Nanobody design against Csm2

The target was Csm2 from Bacteroidota, a small subunit of type III CRISPR interference complexes.

Target sequence, possibly one domain of the protein: MPTKIHPSILTNGITDVEPFREWGQHLATARDEKGRDAKLTTAQIRKFFGEVKKIQADFENKKGEIILLTPKLAYAVGRDKGKIGLKSLYDLLTPLIAEINKDKARFRVFVQVFEAIVAYHKEFVKE

Starting nanobody: QVQLQESGGGLVQPGGSLRLSCAASGFTSSILSMRWYRQAPGEEREFVAFILWSIGLTNYADSVKGRFTISRDNGKNTLYLQMNSLKPEDTAVYFCVATTYALDDSWGQGTQVTVSS

Modelled complex:
């Protein structure tokens, strides 16, 4: 399992991308206990990253939607039958989402974390 | 909608240095990250270096750590790869790649680097 990302990053900022590279690789290459493909797909990550970017583009009107990302992720995990890739994204992001509290500076760092994860996921994913 | 143009490749002796450039144009505000890849004849493309565009943090392949530095130019939308202590095994075509927020990749045409005594 990659190094857990503590919510304090939302106030301290990003100083090292290696944890995000580890997470991106994990998400892009996950396999279940039978060795079957269980990766987070590009389509899945694009959907949630797109929602985050829409909130960023109109933060003052949409900051109330940030906390709703968690139930949306939970619903998607259930529809995906709990596959490791999407479940891991849920486990990674939901502790961070919970600590944003509609704060613009905290949300900005959250977006940077997600950007790093998406960029590294793209590096490792093979579809 | 991002276009990339590499330059700076060439022939150099082992131990030498080169600086590659990648000029980005078009809708450059959509850039999420940029990477350098390289490909030797008969080989698959190999990751070399990464930079996250918004905050400038970087990552490198183990084979180039300490020798290569990826960087960006303020205000010109230009990506660089400073390559020091070059070895024959660094011989390859080097590509810059931009990943956009839509998660689409734009590739440059590549620039040849040849390290030979």
């Amino acid at each position: 399992m990659p190094t857990k990302i503590h919510p304090s990053i939302l106030t301290n900022g990003i100083t090292d991308v290696e944890p995000f590279r580890e997470w991106g690789q994990h998400l892009a290459t996950a396999r279940d206990e039978k060795g079957r493909d269980a990766k987070l797909t590009t389509a899945q990550i694009r959907k949630f990253f797109g929602e985050v970017k829409k909130i960023q583009a109109d933060f003052e009107n949409k900051k109330g939607e940030i906390i709703l990302l968690t139930p949306k992720l939970a619903y998607a995990v259930g529809r995906d039958k709990g596959k490791i890739g999407l479940k891991s994204l849920y486990d990674l992001l939901t502790p961070l989402i919970a600590e944003i509290n509609k704060d613009k500076a905290r949300f900005r760092v959250f977006v940077q974390v997600f950007e790093a994860i998406v960029a590294y996921h793209k590096e490792f994913v093979k579809e | 909608q991002v276009q990339l143009q590499e330059s700076g490749g060439g022939l150099v002796q082992p131990g030498g240095s080169l600086r590659l450039s990648c000029a980005a144009s078009g809708f450059t505000s959509s850039i999420l990250s940029m990477r350098w890849y390289r490909q030797a004849p008969g080989e698959e493309r190999e990751f070399v270096a990464f930079i996250l565009w918004s905050i400038g943090l970087t990552n490198y392949a183990d084979s180039v750590k300490g020798r290569f530095t990826i960087s960006r130019d303020n205000g010109k939308n230009t990506l660089y790869l400073q390559m020091n202590s070059l070895k024959p095994e660094d011989t390859a075509v080097y590509f810059c790649v931009a990943t956009t927020y839509a998660l689409d990749d734009s590739w440059g045409q590549g620039t040849q680097v040849t390290v030979s005594s």

The site was almost entirely helical. It combined hydrophobic and aromatic target residues, including V17, F49, A116, V118, A119, Y120 and F124, with charged ones such as R21, R46, K53, E115, K122 and E123. All structures and outcomes here were computed, and none was checked by experiment.

Residues are numbered sequentially along each chain, not by an antibody scheme. Every replacement was in the binder, and each variant was built on and compared with the incumbent, the best design up to that point.

1. S33A/A102S came out ahead in the prediction and became the incumbent. Binder position 33 in CDR1 still only grazed target A119, and position 102 in CDR3 kept its backbone hydrogen bond to target R46. The gain in contacts was at binder R35, which formed a salt bridge with target E123 and a hydrogen bond to the A119 backbone. Any benefit was probably indirect, and neither replacement could be credited alone.

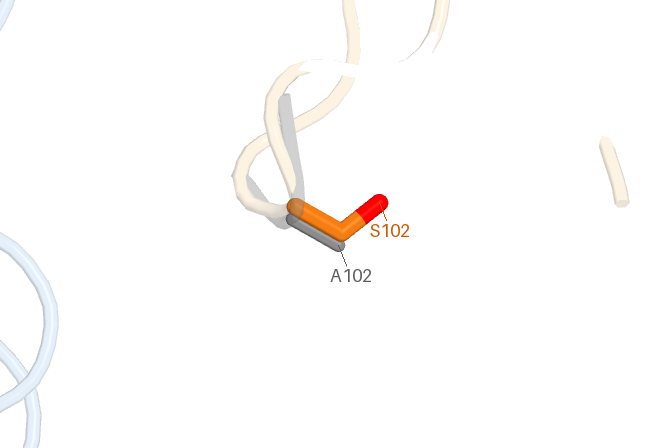
Binder A102S, with the old side chain in gray and the new one in orange; target residues, blue in the close-ups, are too distant to be drawn here. The close-ups each come from a single predicted structure, whose polar contacts are dashed; some don't hold up in repeat predictions, and the text doesn't count them.

2. S54F was predicted to be severely damaging. The CDR2 serine had hydrogen-bonded to target E115, whereas phenylalanine found no lasting partner. Binder L52, I55 and L57 each lost a contact too, suggesting that a bulky ring with no hydroxyl unsettled the loop.

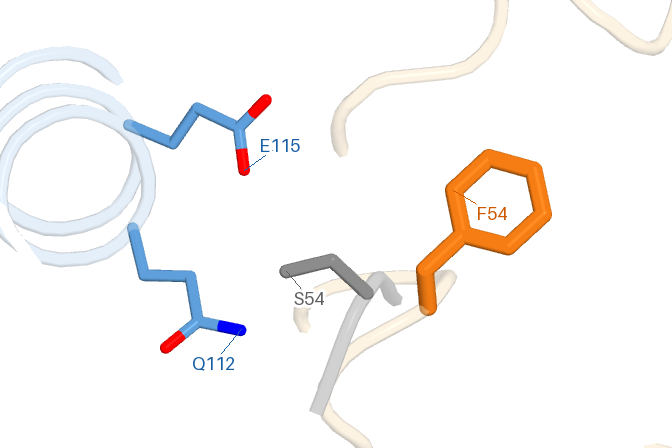
Binder S54F beside target Q112 and E115.

3. The predicted effect of N59Y/Y101M was positive, and both replacements were carried forward. In CDR2, binder Y59 traded a hydrogen bond to target E18 for packing against R21, Y120 and F124, a surface suited to a broad ring. In CDR3, M101 stayed against target F49 and K53 but gave up the tyrosine's contact with E115, including its hydrogen bond. Binder Y37 gained a hydrogen bond to target E123, D105 a salt bridge with K122, and L57 a contact with Y120, while contacts with I14 lapsed.

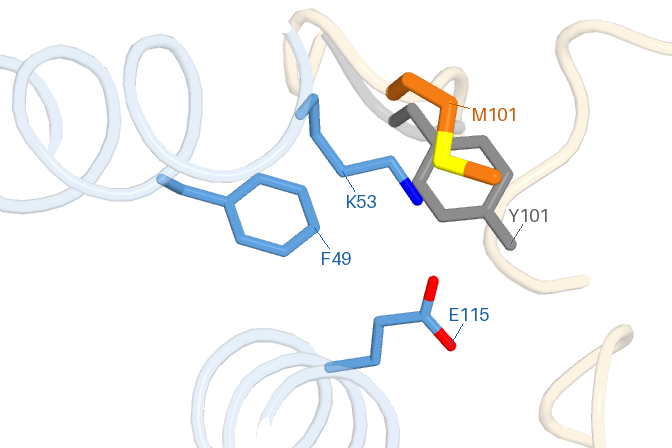
Binder Y101M with target F49, K53 and E115.

4. Y59N, a reversion, came out far behind in the prediction. Asparagine still touched target Y120 and hydrogen-bonded to E123, but it no longer reached R21 or F124, and binder Y37 lost its own bond to E123. This single change showed that tyrosine mattered to the incumbent, probably by covering more of the patch.

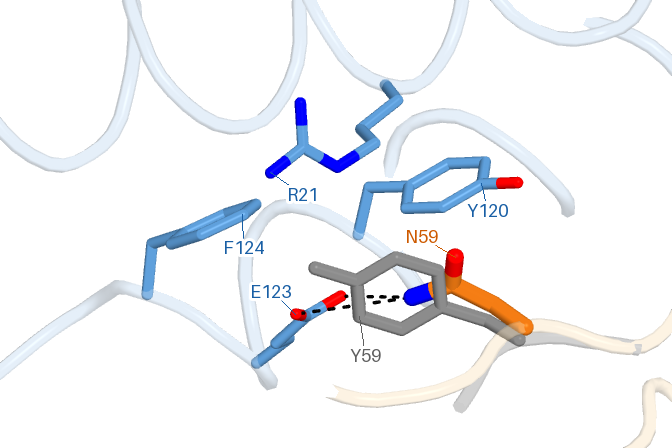
Binder Y59N among target R21, Y120, E123 and F124.

5. For R35N/L57H, the predicted effect was strongly negative. Binder R35 had engaged target A119, K122 and E123, but the short, neutral asparagine only brushed E123. H57 kept V17 and Y120 and added a hydrogen bond to the latter, yet lost A116. The missing salt bridge, the polar ring on a hydrophobic surface, or both could have been responsible.

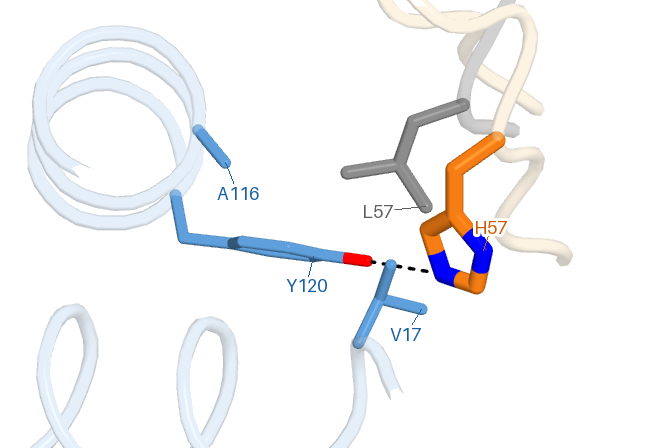
Binder L57H near target V17, A116 and Y120.

6. I55N/M101W fell well behind the incumbent in the prediction. Binder I55 had rested against target Q112, which asparagine scarcely reached. W101 retained target K53 but lost F49, perhaps because its double ring fitted poorly. Both positions lost packing, so the cost could not be assigned to either.

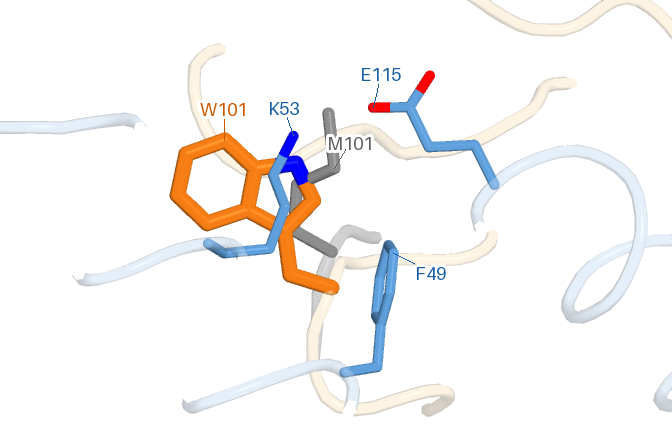
Binder M101W with target F49, K53 and E115.

7. F50I/S102V was predicted to be highly damaging. Binder F50, at the base of CDR2, had spanned target A119, Y120 and E123, while isoleucine reached only Y120. Binder L52, L57 and Y59 also shed packing contacts, although Y59 gained a hydrogen bond to target R21. V102 preserved the backbone bond to R46, making the missing ring the likelier, though unproven, cause.

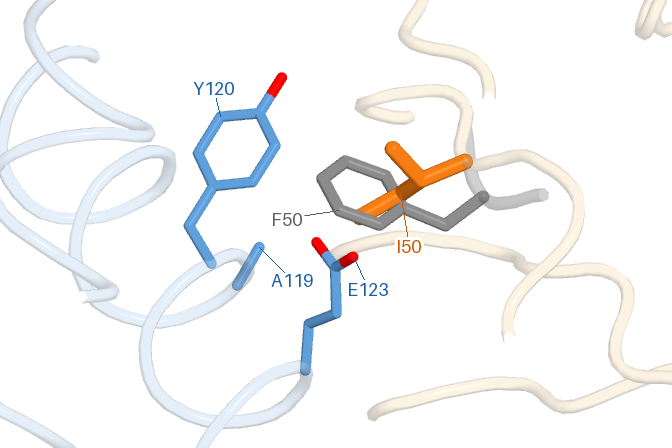
Binder F50I against target A119, Y120 and E123.

8. L103I/D105E came out behind in the prediction. Binder I103 added contacts with target T42 and I45 but lost leucine's backbone hydrogen bond to K122. E105 lay against K122 without aspartate's salt bridge, and binder Y37 and F47 lost hold of E123. The added packing apparently did not make up for these losses.

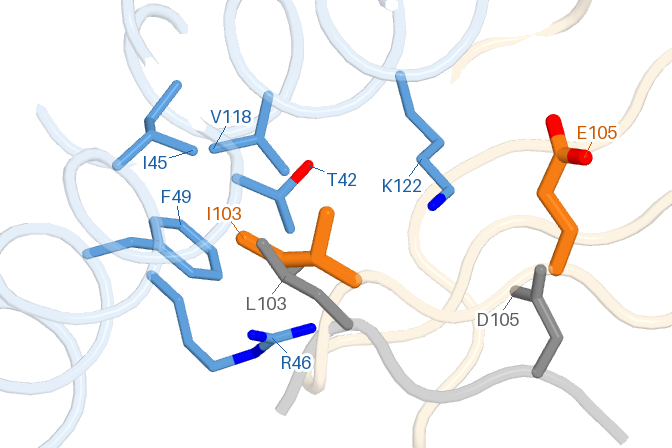
Binder L103I/D105E with target T42, I45, R46, F49, V118 and K122.

9. S54R had a large negative predicted effect. Arginine might seem a natural partner for target E115, but it made no stable contact and forfeited serine's hydrogen bond. Binder L57 also slipped off target Y120. Together with S54F, this suggested that the position needed a small hydrogen-bonding side chain.

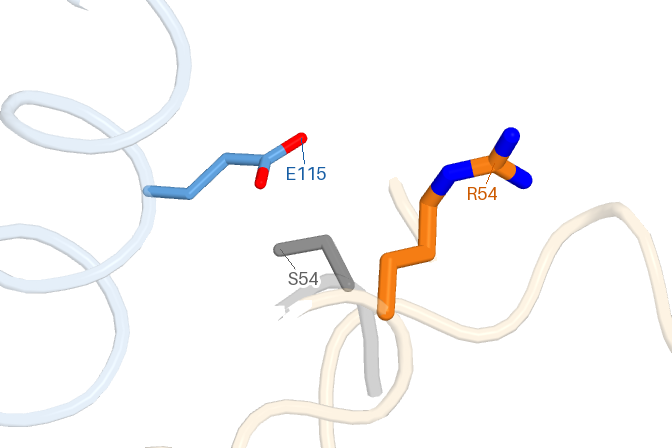
Binder S54R near target E115.

10. F50V was predicted to be very damaging. The complex could no longer be modelled with confidence, so no new contacts could be read from it. Valine was presumably too small to replace the ring over target A119, Y120 and E123, in keeping with the variant containing F50I.

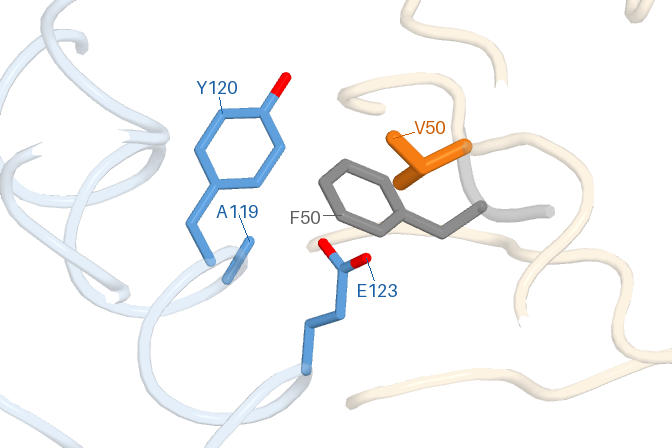
Binder F50V with target A119, Y120 and E123.

11. Y59S/D104G finished far behind in the prediction. Binder S59 offered a hydrogen bond to target Y120 in place of packing across R21, Y120 and F124. G104 lost the salt bridge to target R46, and binder Y37 again lost its bond to E123. The resemblance to Y59N pointed toward position 59, though the glycine could have contributed.

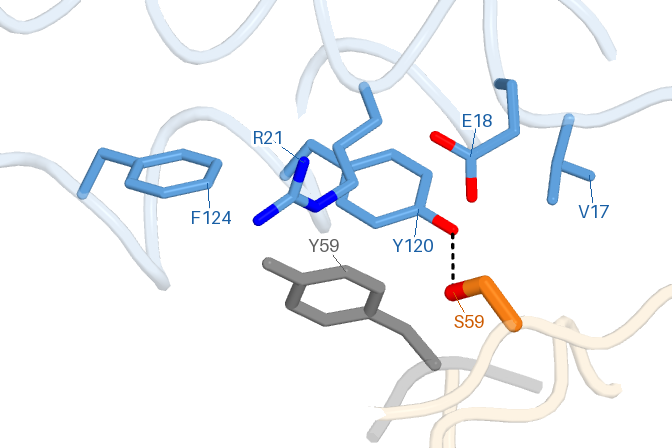
Binder Y59S with target V17, E18, R21, Y120 and F124.

12. D104N was predicted to be tolerated, with no clear change, and the incumbent stayed. The salt bridge to target R46 dwindled to a glancing contact. Binder R35 also lost its hydrogen bond to the A119 backbone and sat near the like charge of K122. The charge at 104 therefore appeared dispensable.

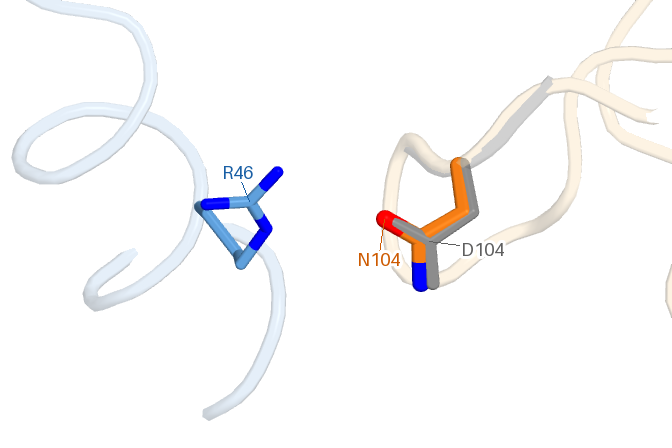
Binder D104N beside target R46.

13. M101F was predicted to be advantageous and became the incumbent. Binder F101 met the same target residues as methionine, F49 and K53, so the contacts alone did not explain the gain. A rigid ring may have fitted better against F49 and the aliphatic stem of K53.

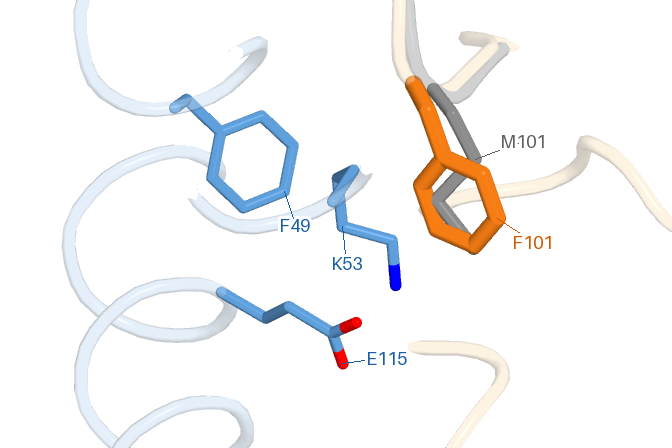
Binder M101F with target F49, K53 and E115.

14. With I55T, the predicted effect was sharply negative. Threonine still lay against target Q112, and no other contact changed, leaving the size of the loss unexplained. As with the asparagine tried earlier, a smaller and more polar side chain may have buried less surface.

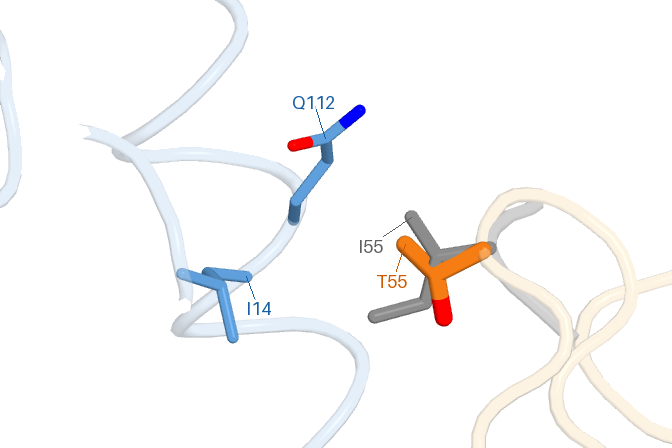
Binder I55T near target I14 and Q112.

15. L103I, this time alone, came out far behind in the prediction. Binder L103 had contacted target T42, R46, F49 and V118. Isoleucine added I45 but lost F49 and, once again, the backbone hydrogen bond to K122. Branching next to the main chain may have shifted CDR3 away from the geometry that bond required.

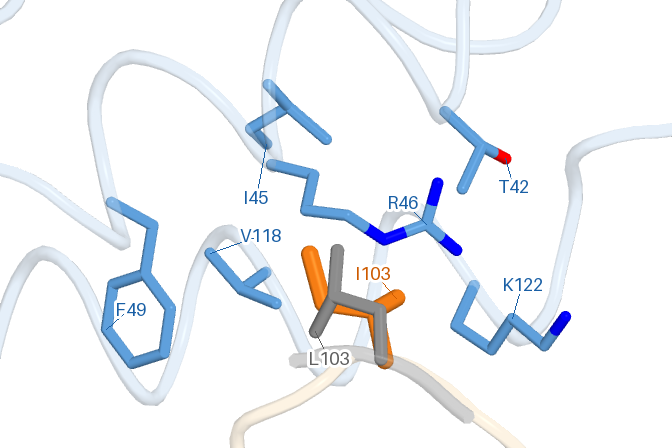
Binder L103I among target T42, I45, R46, F49, V118 and K122.

16. I55H/Y59L was predicted to be heavily damaging. Both new side chains kept their target partners, Q112 for H55 and R21, Y120 and F124 for L59. Binder L57 moved from target Y120 to F20, and the backbone of binder T58 bonded to Y120. The contacts gave no clear cause, although this shift hinted that CDR2 sat differently.

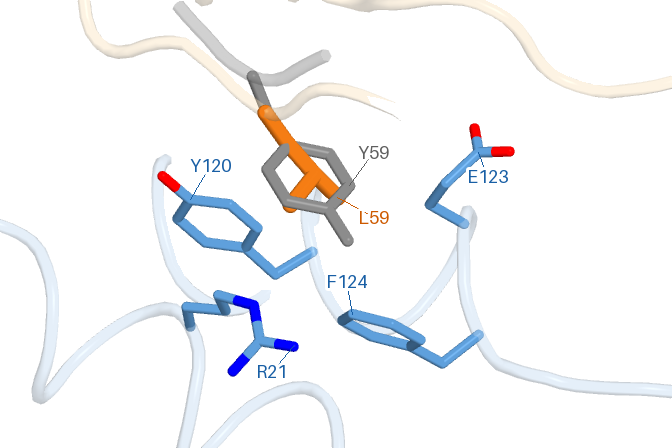
Binder Y59L with target R21, Y120, E123 and F124.

17. The predicted effect of L103K was strongly negative, and no reliable binding arrangement emerged. Leucine had occupied a partly hydrophobic pocket near target F49 and V118, flanked by R46 and K122. Lysine would have brought a positive charge between those basic residues, a plausible source of the loss.

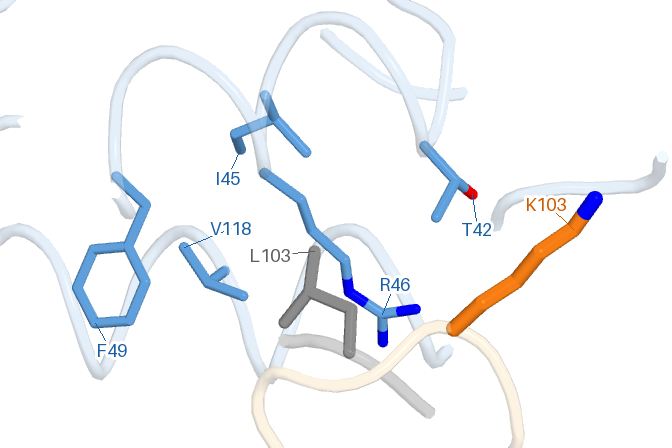
Binder L103K with target T42, I45, R46, F49 and V118.

18. L52M/S102G trailed the incumbent by a wide margin in the prediction. Binder M52 kept target E115 and A116 and added A119, while G102 retained the backbone bond to R46. The contacts did not account for the result. Extra flexibility from either the methionine or the glycine was one possibility.

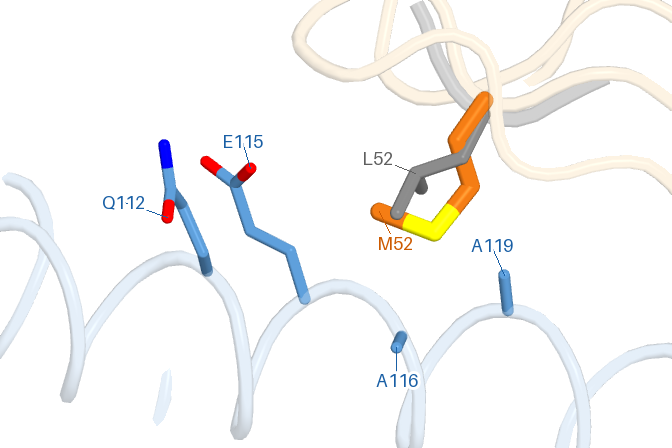
Binder L52M near target Q112, E115, A116 and A119.

The best design overall was variant 13, which carried S33A/N59Y/Y101F/A102S relative to the start. It came out far ahead of the starting nanobody in the prediction, and its interface was modelled with confidence.

Final sequence: QVQLQESGGGLVQPGGSLRLSCAASGFTSSILAMRWYRQAPGEEREFVAFILWSIGLTYYADSVKGRFTISRDNGKNTLYLQMNSLKPEDTAVYFCVATTFSLDDSWGQGTQVTVSS

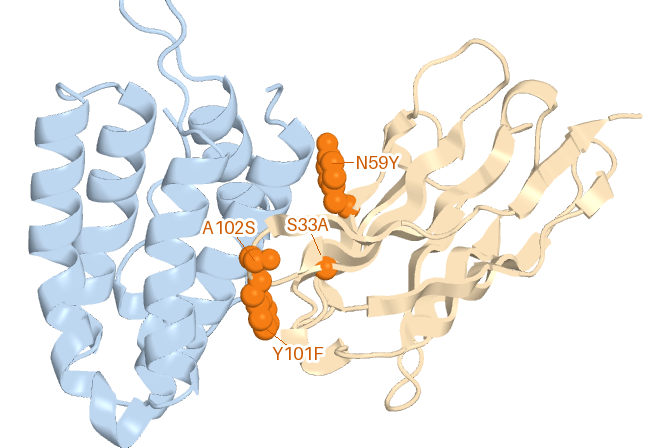
The whole final complex, with the target in pale blue, the binder in pale orange and the side chains that differ from the start as orange spheres.

For this target, the predictions favored aromatic binder residues at three positions: F50 over target A119 and Y120, Y59 across R21, Y120 and F124, and F101 against F49 and K53. They also favored leucine at 103, with its side chain near target F49 and V118 and its backbone bonded to K122. In CDR2, they preferred a small serine at 54 to bond with target E115 and isoleucine at 55 against Q112.

Binder L52 and L57 supplied further hydrophobic cover around target A116, while R35 and D105 paired with target E123 and K122. These looked worth keeping, though each was only changed alongside another position. Binder Y37 also bonded to E123 but was never varied. The salt bridge from D104 appeared optional.

The predictions argued against bulky residues at 54, smaller ones at 50 or 59, polar ones at 55, and isoleucine or lysine at 103. A new hydrogen bond did not rescue variants that lost packing, and even conservative replacements that kept their partners could be costly.